The target is a heat-shock protein from Photobacterium.

Target sequence: MKKNKFCILAMLALPLTGCFSNQHLLSESDQYVGEWVLEGGISIPGITKRQPGMIIEEDLGVAGFTGCNLFKGKVNLDDSAVNFTLPIMTHKMCLPEIVEQEQNIMNVLRHATNIEVVNETLVVDSGDRFLIFEKANKHI

Starting nanobody, numbered sequentially along the chain: QLQLVESGGGLVQAGGSLRLSCTASGSSALIGWFRQGPGKEREFVAVIIVSKDVLYYVDSVKGRFTISRDNAKNTLYLQMNSLKSEDTAVYYCAASTTLVFEMDYWGKGTRVTVSS

A model of the two together, with the target as the first chain:
Amino acid sequence: MKKNKFCILAMLALPLTGCFSNQHLLSESDQYVGEWVLEGGISIPGITKRQPGMIIEEDLGVAGFTGCNLFKGKVNLDDSAVNFTLPIMTHKMCLPEIVEQEQNIMNVLRHATNIEVVNETLVVDSGDRFLIFEKANKHI
Amino acid sequence: QLQLVESGGGLVQAGGSLRLSCTASGSSALIGWFRQGPGKEREFVAVIIVSKDVLYYVDSVKGRFTISRDNAKNTLYLQMNSLKSEDTAVYYCAASTTLVFEMDYWGKGTRVTVSS
Repeated sequence: MKKNKFCILAMLALPLTGCFSNQHLLSESDQYVGEWVLEGGISIPGITKRQPGMIIEEDLGVAGFTGCNLFKGKVNLDDSAVNFTLPIMTHKMCLPEIVEQEQNIMNVLRHATNIEVVNETLVVDSGDRFLIFEKANKHI
Repeated sequence: QLQLVESGGGLVQAGGSLRLSCTASGSSALIGWFRQGPGKEREFVAVIIVSKDVLYYVDSVKGRFTISRDNAKNTLYLQMNSLKSEDTAVYYCAASTTLVFEMDYWGKGTRVTVSS
């Protein structure tokens, strides 16, 4: 008898309320996990084909690309708040339009007040500004 | 050169309803409603991500406000139900021709006052 099969099914099947409060929180966090590509993001031809975006890991680690620099950190998804802490960033110089994009991405992420997934579209807002991401076409 | 003209603001009792309209002179990638209450910063209310037909609301209005549009008339609507005194604000129609972070085009606003 494999214990893992029953434990996995019980936890994955959203078990009855008692012993799975952490499972409930992880289920809400699971919708954010994956690779997210910035809609309307600028890519510089000849430097990279990489699109601006970010990966949110199962442990809520964050790794991303602004179109210019790479960034890393984490996101805290409490019931009442979202908080990105992004302390690590490379320091390449880029064209003014890409630097402006970078500043706006980092500003919205660092000042985020809400995060939501609607139909595989991730919206992060800082109250008056938005980042809109599409789930990457690669299956996750 | 996108032009946005709001209408439908006014005075309404708490618990009442209003419908705001915004006529746009052209198409956009992102369009929606923002508001600025007395002594407050401007905040988004509801937006449409046009290419995805995604409706996105601030939490304080979910279940009470509905954003919609009539493409034939180039008109955006905000149906506001169960109004509260906290909804008192100048409401702005806003749009962007791109899906980047901020709105490029703004209407002049329409005043909504909710009396208790």

All structures and effects on binding described here come from computation, not experiment.

## Round 1

Binder V54 rests against target V118, while binder V100 grazes target G40 and F130. What is the net effect on binding of V54→I with V100→G?

Prediction: A net gain, and the variant becomes the parent sequence. I54 reaches target T121 as well as V118, and G100 only brushes F130. The larger isoleucine may fill the surface better, but neither substitution is tested alone.

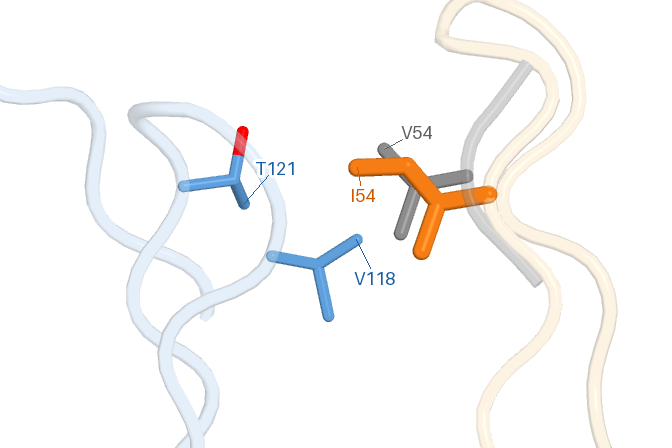
V54→I beside target V118 and T121, with the old side chain gray, the new one orange and target residues blue. Throughout, dashed lines are the polar contacts of just the one model drawn; a bond that most other predictions lack is treated as absent in the text.

## Round 2

Binder A29 has no lasting contact with the target. Would A29→D be a step backward?

Prediction: No, more like standing still, so the parent sequence stays. The aspartate finds no partner either, which may explain the indifference, although binder L30 loses contact with target I132.

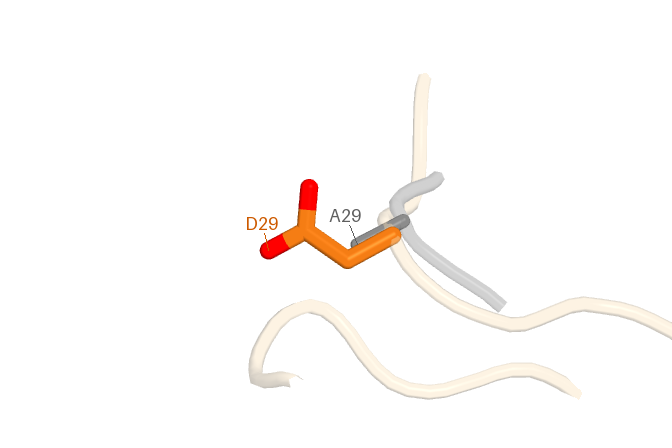
A29→D, with no target residue close enough to draw.

## Round 3

Binder Y56 lies against target E116, V123, D125 and F130 and hydrogen-bonds to D125. Binder L99 skims target E39, G40 and I132. How is binding affected by Y56→F with L99→Q?

Prediction: Very negatively, and no reliable complex emerges. Phenylalanine lacks the hydroxyl that bonds to D125, a plausible cause, though the polar glutamine may also contribute.

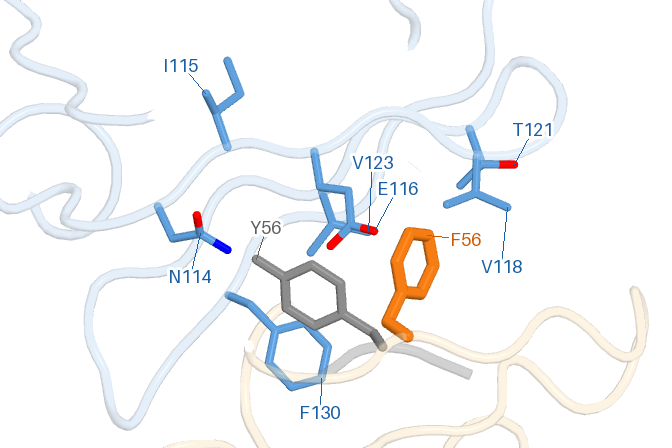
Y56→F near target N114, E116, V123 and F130.

## Round 4

Binder F101 sits against target L38, Q101, N104, I105 and L131, and its backbone hydrogen-bonds to that of target F130. What is the net effect of F101→T?

Prediction: A net gain in binding, and the substitution is kept. T101 only grazes target N104, D128 and R129, and binder G100 now makes the backbone bond to F130. Binder S51 gains a hydrogen bond to target E39, and binder L30 and I49 reach target F130 and V123, respectively. Some contacts go, including the backbone bond from binder F44 to target G127, but removing the ring may let the nanobody settle better overall.

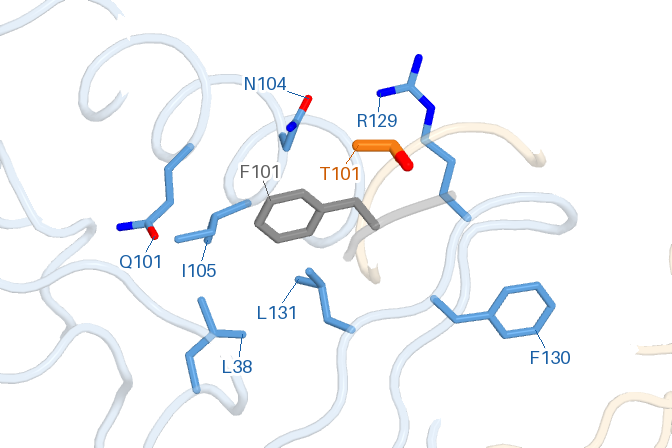
F101→T near target L38, N104, R129, F130 and L131.

## Round 5

Binder Y56 now hydrogen-bonds to both N114 and D125 of the target. Binder E102 forms a salt bridge with target R129, close to the like charge of target D128. Would Y56→P with E102→N be a step backward?

Prediction: Yes, binding worsens sharply, with no credible bound arrangement. Proline removes the ring and hydroxyl and may distort the backbone, while asparagine gives up the charge. Either could be costly.

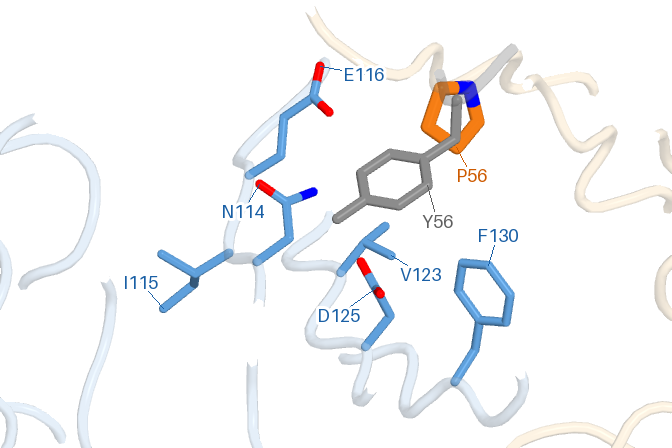
Y56→P near target N114, V123, D125 and F130.

## Round 6

Binder K52 forms a salt bridge with target E134. How is binding affected by K52→Y?

Prediction: Very negatively. The tyrosine hydrogen-bonds to target E39 and E134 and touches I132, but the salt bridge goes, as do the contacts of binder S51, I49 and F44 with target E39, V123 and D125, respectively. This acidic patch probably prefers a flexible positive side chain to a neutral ring.

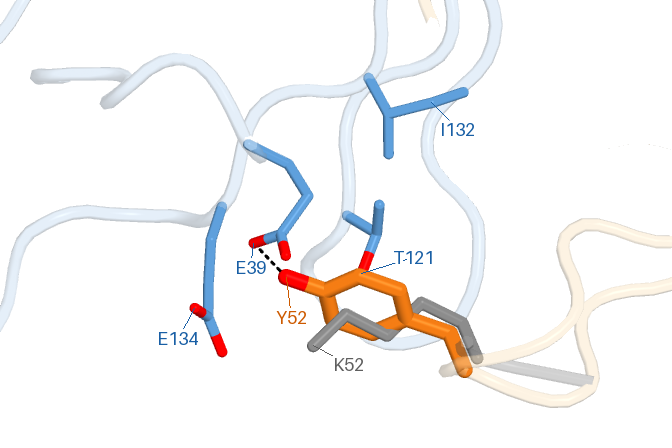
K52→Y among target E39, T121, I132 and E134.

## Round 7

Binder G100 bonds to the backbone of target F130, and binder E102 pairs with target R129. What is the net effect of G100→V with E102→L?

Prediction: A net loss in binding. V100 makes no lasting contact, and L102 touches R129 without a charge to offer. Losing the backbone bond, the salt bridge or both is the likely cost.

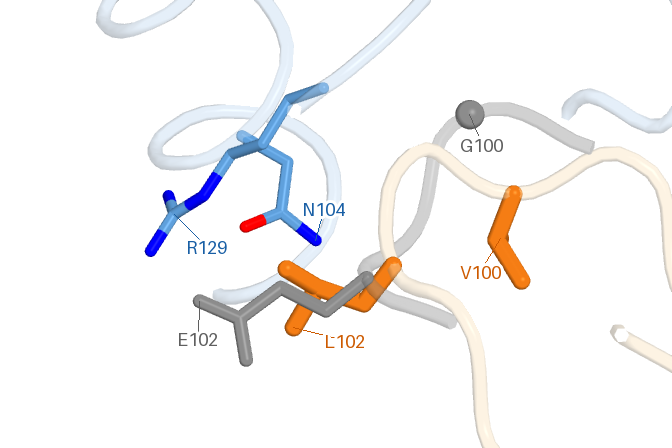
G100→V and E102→L near target N104 and R129, with the old binder laid onto the new pose.

## Round 8

The parent sequence still holds target F130 through G100 and target R129 through E102. Would G100→F with E102→S be a step backward?

Prediction: No, more like standing still, and the variant is not adopted. F100 keeps the backbone bond and adds contact with target L38, G40, Q101 and L131, while S102 hydrogen-bonds to R129. Binder F34 and L99 lose target D128 and I132, respectively, so gains and losses may cancel. Neither glycine nor the salt bridge appears indispensable.

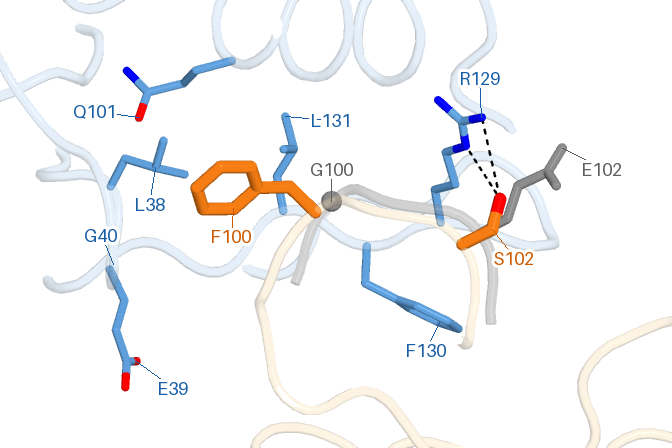
G100→F and E102→S near target L38, R129, F130 and L131.

## Round 9

Binder S51 hydrogen-bonds to target E39, and binder Y56 to target N114 and D125. How is binding affected by S51→L with Y56→F?

Prediction: Very negatively, and the nanobody cannot be placed with confidence. Both substitutions remove a bonding hydroxyl. The resemblance to round 3 points toward Y56→F without isolating it.

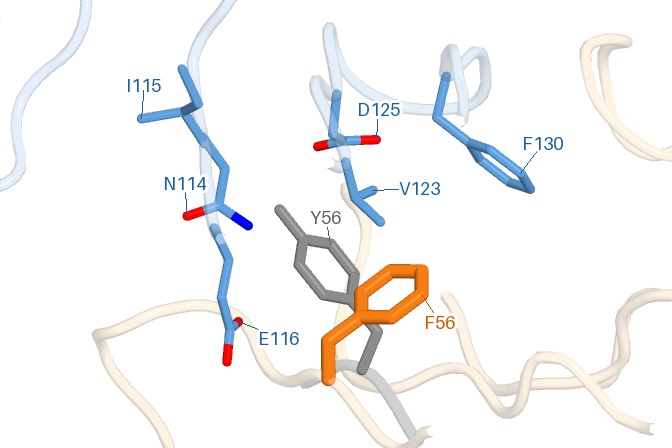
Y56→F near target N114, E116, D125 and F130.

## Round 10

Besides its hydrogen bonds, binder Y56 presses against target E116, V123, D125 and F130. What is the net effect of Y56→T alone?

Prediction: A large net loss in binding, with no dependable complex. Threonine has a hydroxyl but is probably too short to reach the same partners or cover the same surface. Here the loss belongs to position 56 alone.

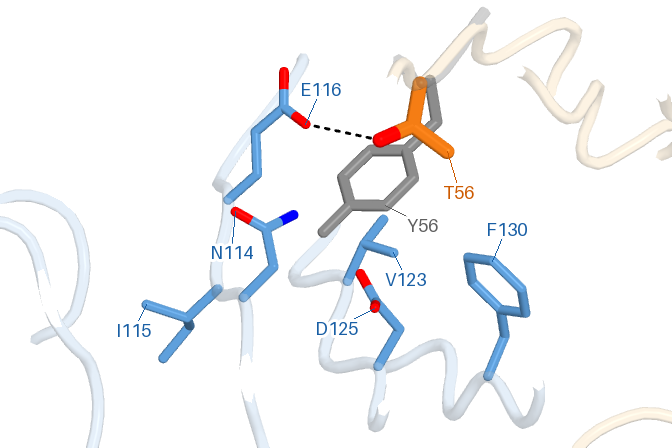
Y56→T near target N114, V123, D125 and F130.

## Round 11

Binder I54 touches target V118 and T121, and binder G100 bonds to target F130. Would I54→M with G100→L be a step backward?

Prediction: Yes, binding worsens. M54 keeps the same partners. L100 meets target L38, G40, G41 and Q101, but its backbone bonds to target N104 instead of F130. That switch is the likelier cause, though methionine may share the cost.

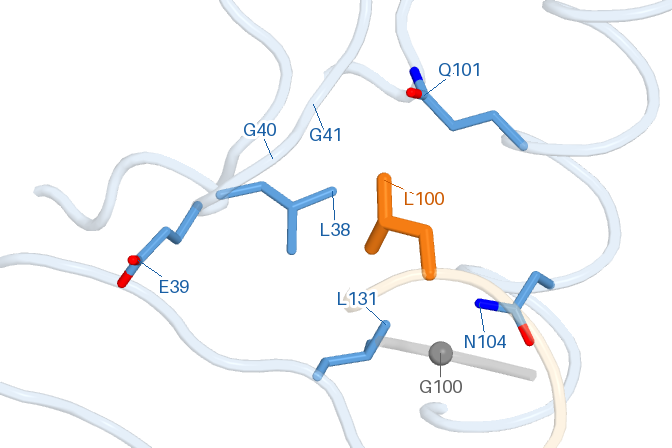
G100→L near target L38, G40, Q101 and N104.

## Round 12

Binder G100 holds the backbone of target F130, while binder T101 lightly touches target N104, D128 and R129. How is binding affected by G100→P with T101→F?

Prediction: Negatively. Proline has no backbone NH to donate and only grazes target L38 and F130. F101 takes back the F130 bond and touches target I132. This partly restores the arrangement before round 4, suggesting that the bond is better made from position 100.

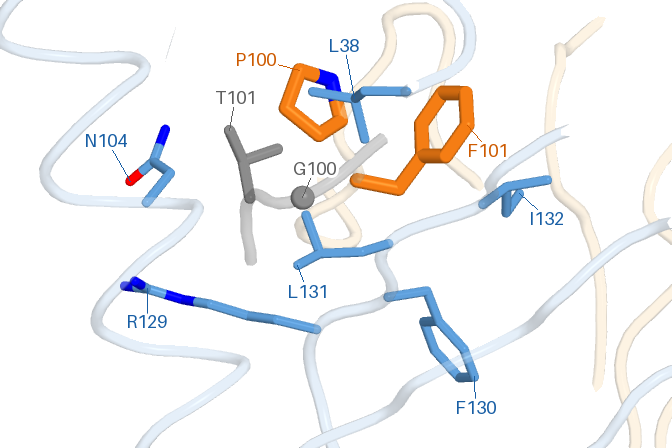
G100→P and T101→F near target L38, F130 and I132.

## Round 13

Binder Y56 bonds to target N114 and D125, and binder G100 to target F130. What is the net effect of Y56→W with G100→Y?

Prediction: A large net loss in binding, leaving no trustworthy structure. Since position 100 accepts a ring in round 8, suspicion falls mainly on tryptophan, which is bulkier than tyrosine and lacks its hydroxyl.

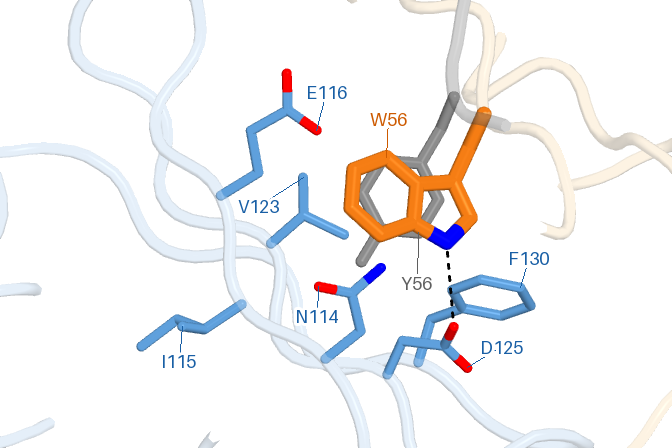
Y56→W near target N114, V123, D125 and F130.

## Round 14

Binder L30 leans on target F130, and binder T97 has no regular target partner. Would L30→I with T97→E be a step backward?

Prediction: No, a step forward, and both enter the parent sequence. I30 stays on F130, binder M103 joins it there, and E97 makes no lasting contact. Snugger packing around F130 is plausible, but the contacts do not show which substitution helps.

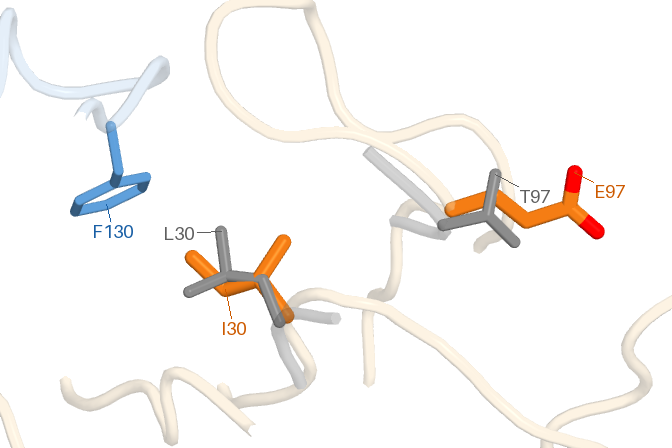
L30→I and T97→E, shown with target F130.

## Round 15

In the new parent sequence, Y56 still bonds to target N114 and D125, and G100 to target F130. How is binding affected by Y56→W with G100→V?

Prediction: Very negatively, with no convincing way to dock. Tryptophan probably fits the tyrosine's site poorly, and valine may forfeit the backbone bond, as in round 7.

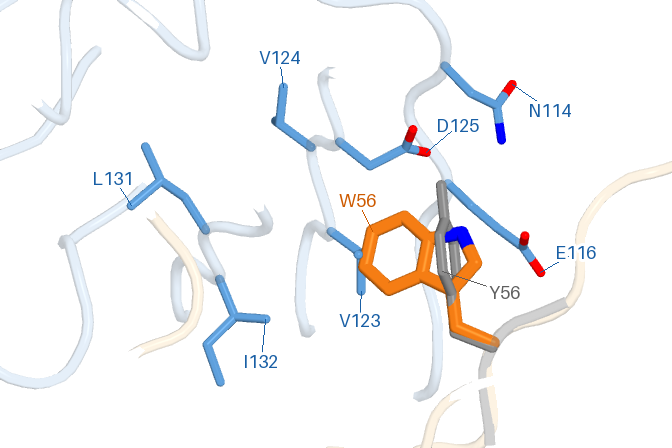
Y56→W near target N114, E116, V123 and D125, with the variant laid onto the earlier design's pose.

## Round 16

Binder I54 covers target V118, T121 and V123, and binder L99 meets target I132. What is the net effect of I54→Y with L99→A?

Prediction: A large net loss in binding, and the placement becomes uncertain. Tyrosine may crowd a site suited to aliphatic side chains, and alanine may fall short of I132. The effects cannot be separated.

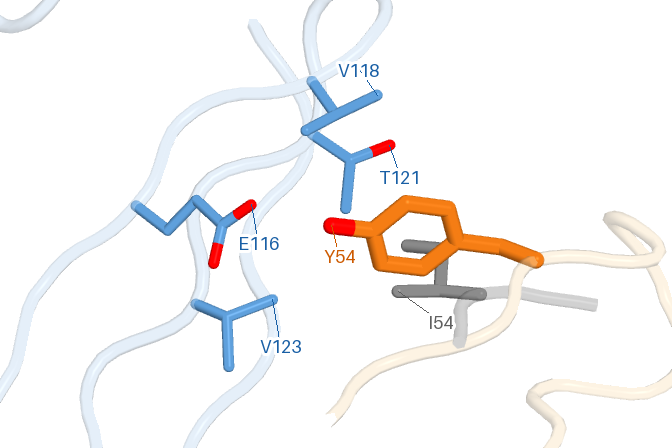
I54→Y near target E116, V118, T121 and V123.

## Round 17

Binder G100 supplies the backbone bond to target F130, and binder E102 the salt bridge to target R129. Would G100→Q with E102→L be a step backward?

Prediction: Yes, binding worsens greatly. Q100 touches target L38 and hydrogen-bonds to target G40 and N104, while L102 merely rests against R129. These contacts apparently cannot replace the original pair, and binder S51 also loses its bond to target E39.

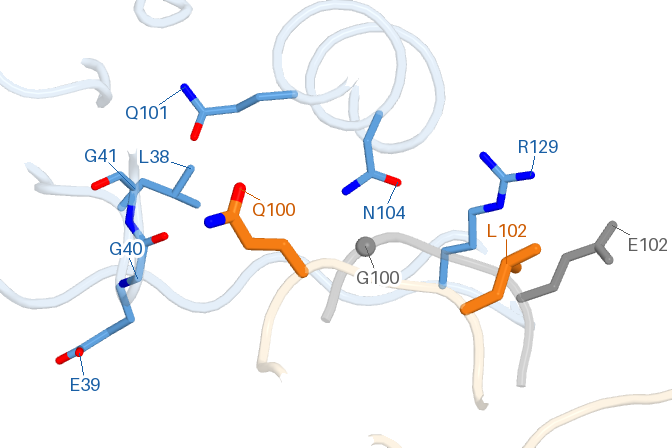
G100→Q and E102→L near target L38, G40, N104 and R129.

## Round 18

Binder I49 lies against target V123 and I132, and binder G100 bonds to target F130. How is binding affected by I49→M with G100→I?

Prediction: Very negatively. M49 adds contact with F130, but binder M103 loses it. I100 touches target L38 and Q101 and lacks the backbone bond. That recurring loss is a likely cause, though M49 is never tested alone.

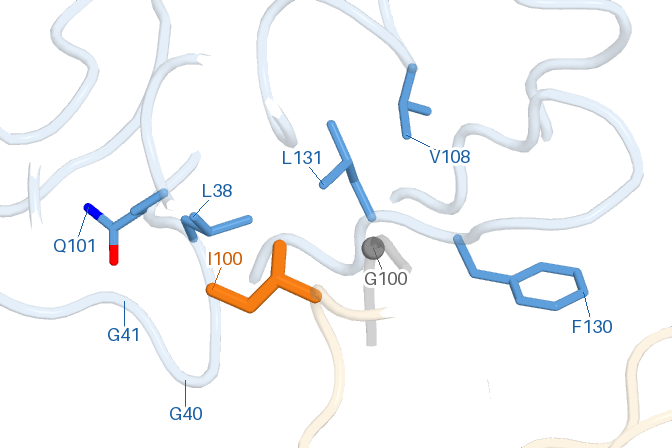
G100→I near target L38, Q101, F130 and L131.

## What this target wants

The best design comes from round 14. It carries L30→I, V54→I, T97→E, V100→G and F101→T, and is predicted to bind far better than the starting nanobody.

Final sequence: QLQLVESGGGLVQAGGSLRLSCTASGSSAIIGWFRQGPGKEREFVAVIIVSKDILYYVDSVKGRFTISRDNAKNTLYLQMNSLKSEDTAVYYCAASETLGTEMDYWGKGTRVTVSS

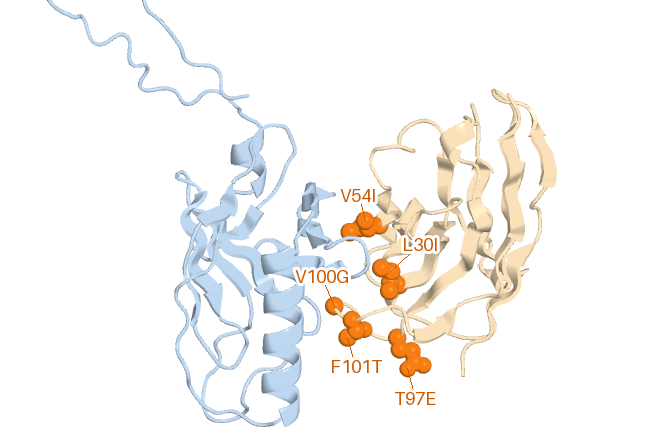
The final complex, with the target pale blue, the binder pale orange and side chains that differ from the start as orange spheres.

The predictions favor tyrosine at binder position 56, with its ring against target V123 and F130 and hydrogen bonds to target N114 and D125. Around it they favor hydrophobic cover: binder I30, F44, V47 and M103 on target F130, and the aliphatic I49, I54 and L99 across target V118, T121, V123 and I132. Polar partners complete the modelled interface, with binder K52 and K62 facing target E134 and E116, binder S51 bonding to target E39, and an acidic or hydrogen-bonding side chain at binder 102 meeting target R129.

They also favor threonine over phenylalanine at binder 101, and a residue at 100 that keeps the backbone bond to target F130, as glycine does and phenylalanine can alongside S102. They weigh against replacing binder Y56, exchanging the charge of K52 for a ring, or trading that backbone bond for extra side-chain contact.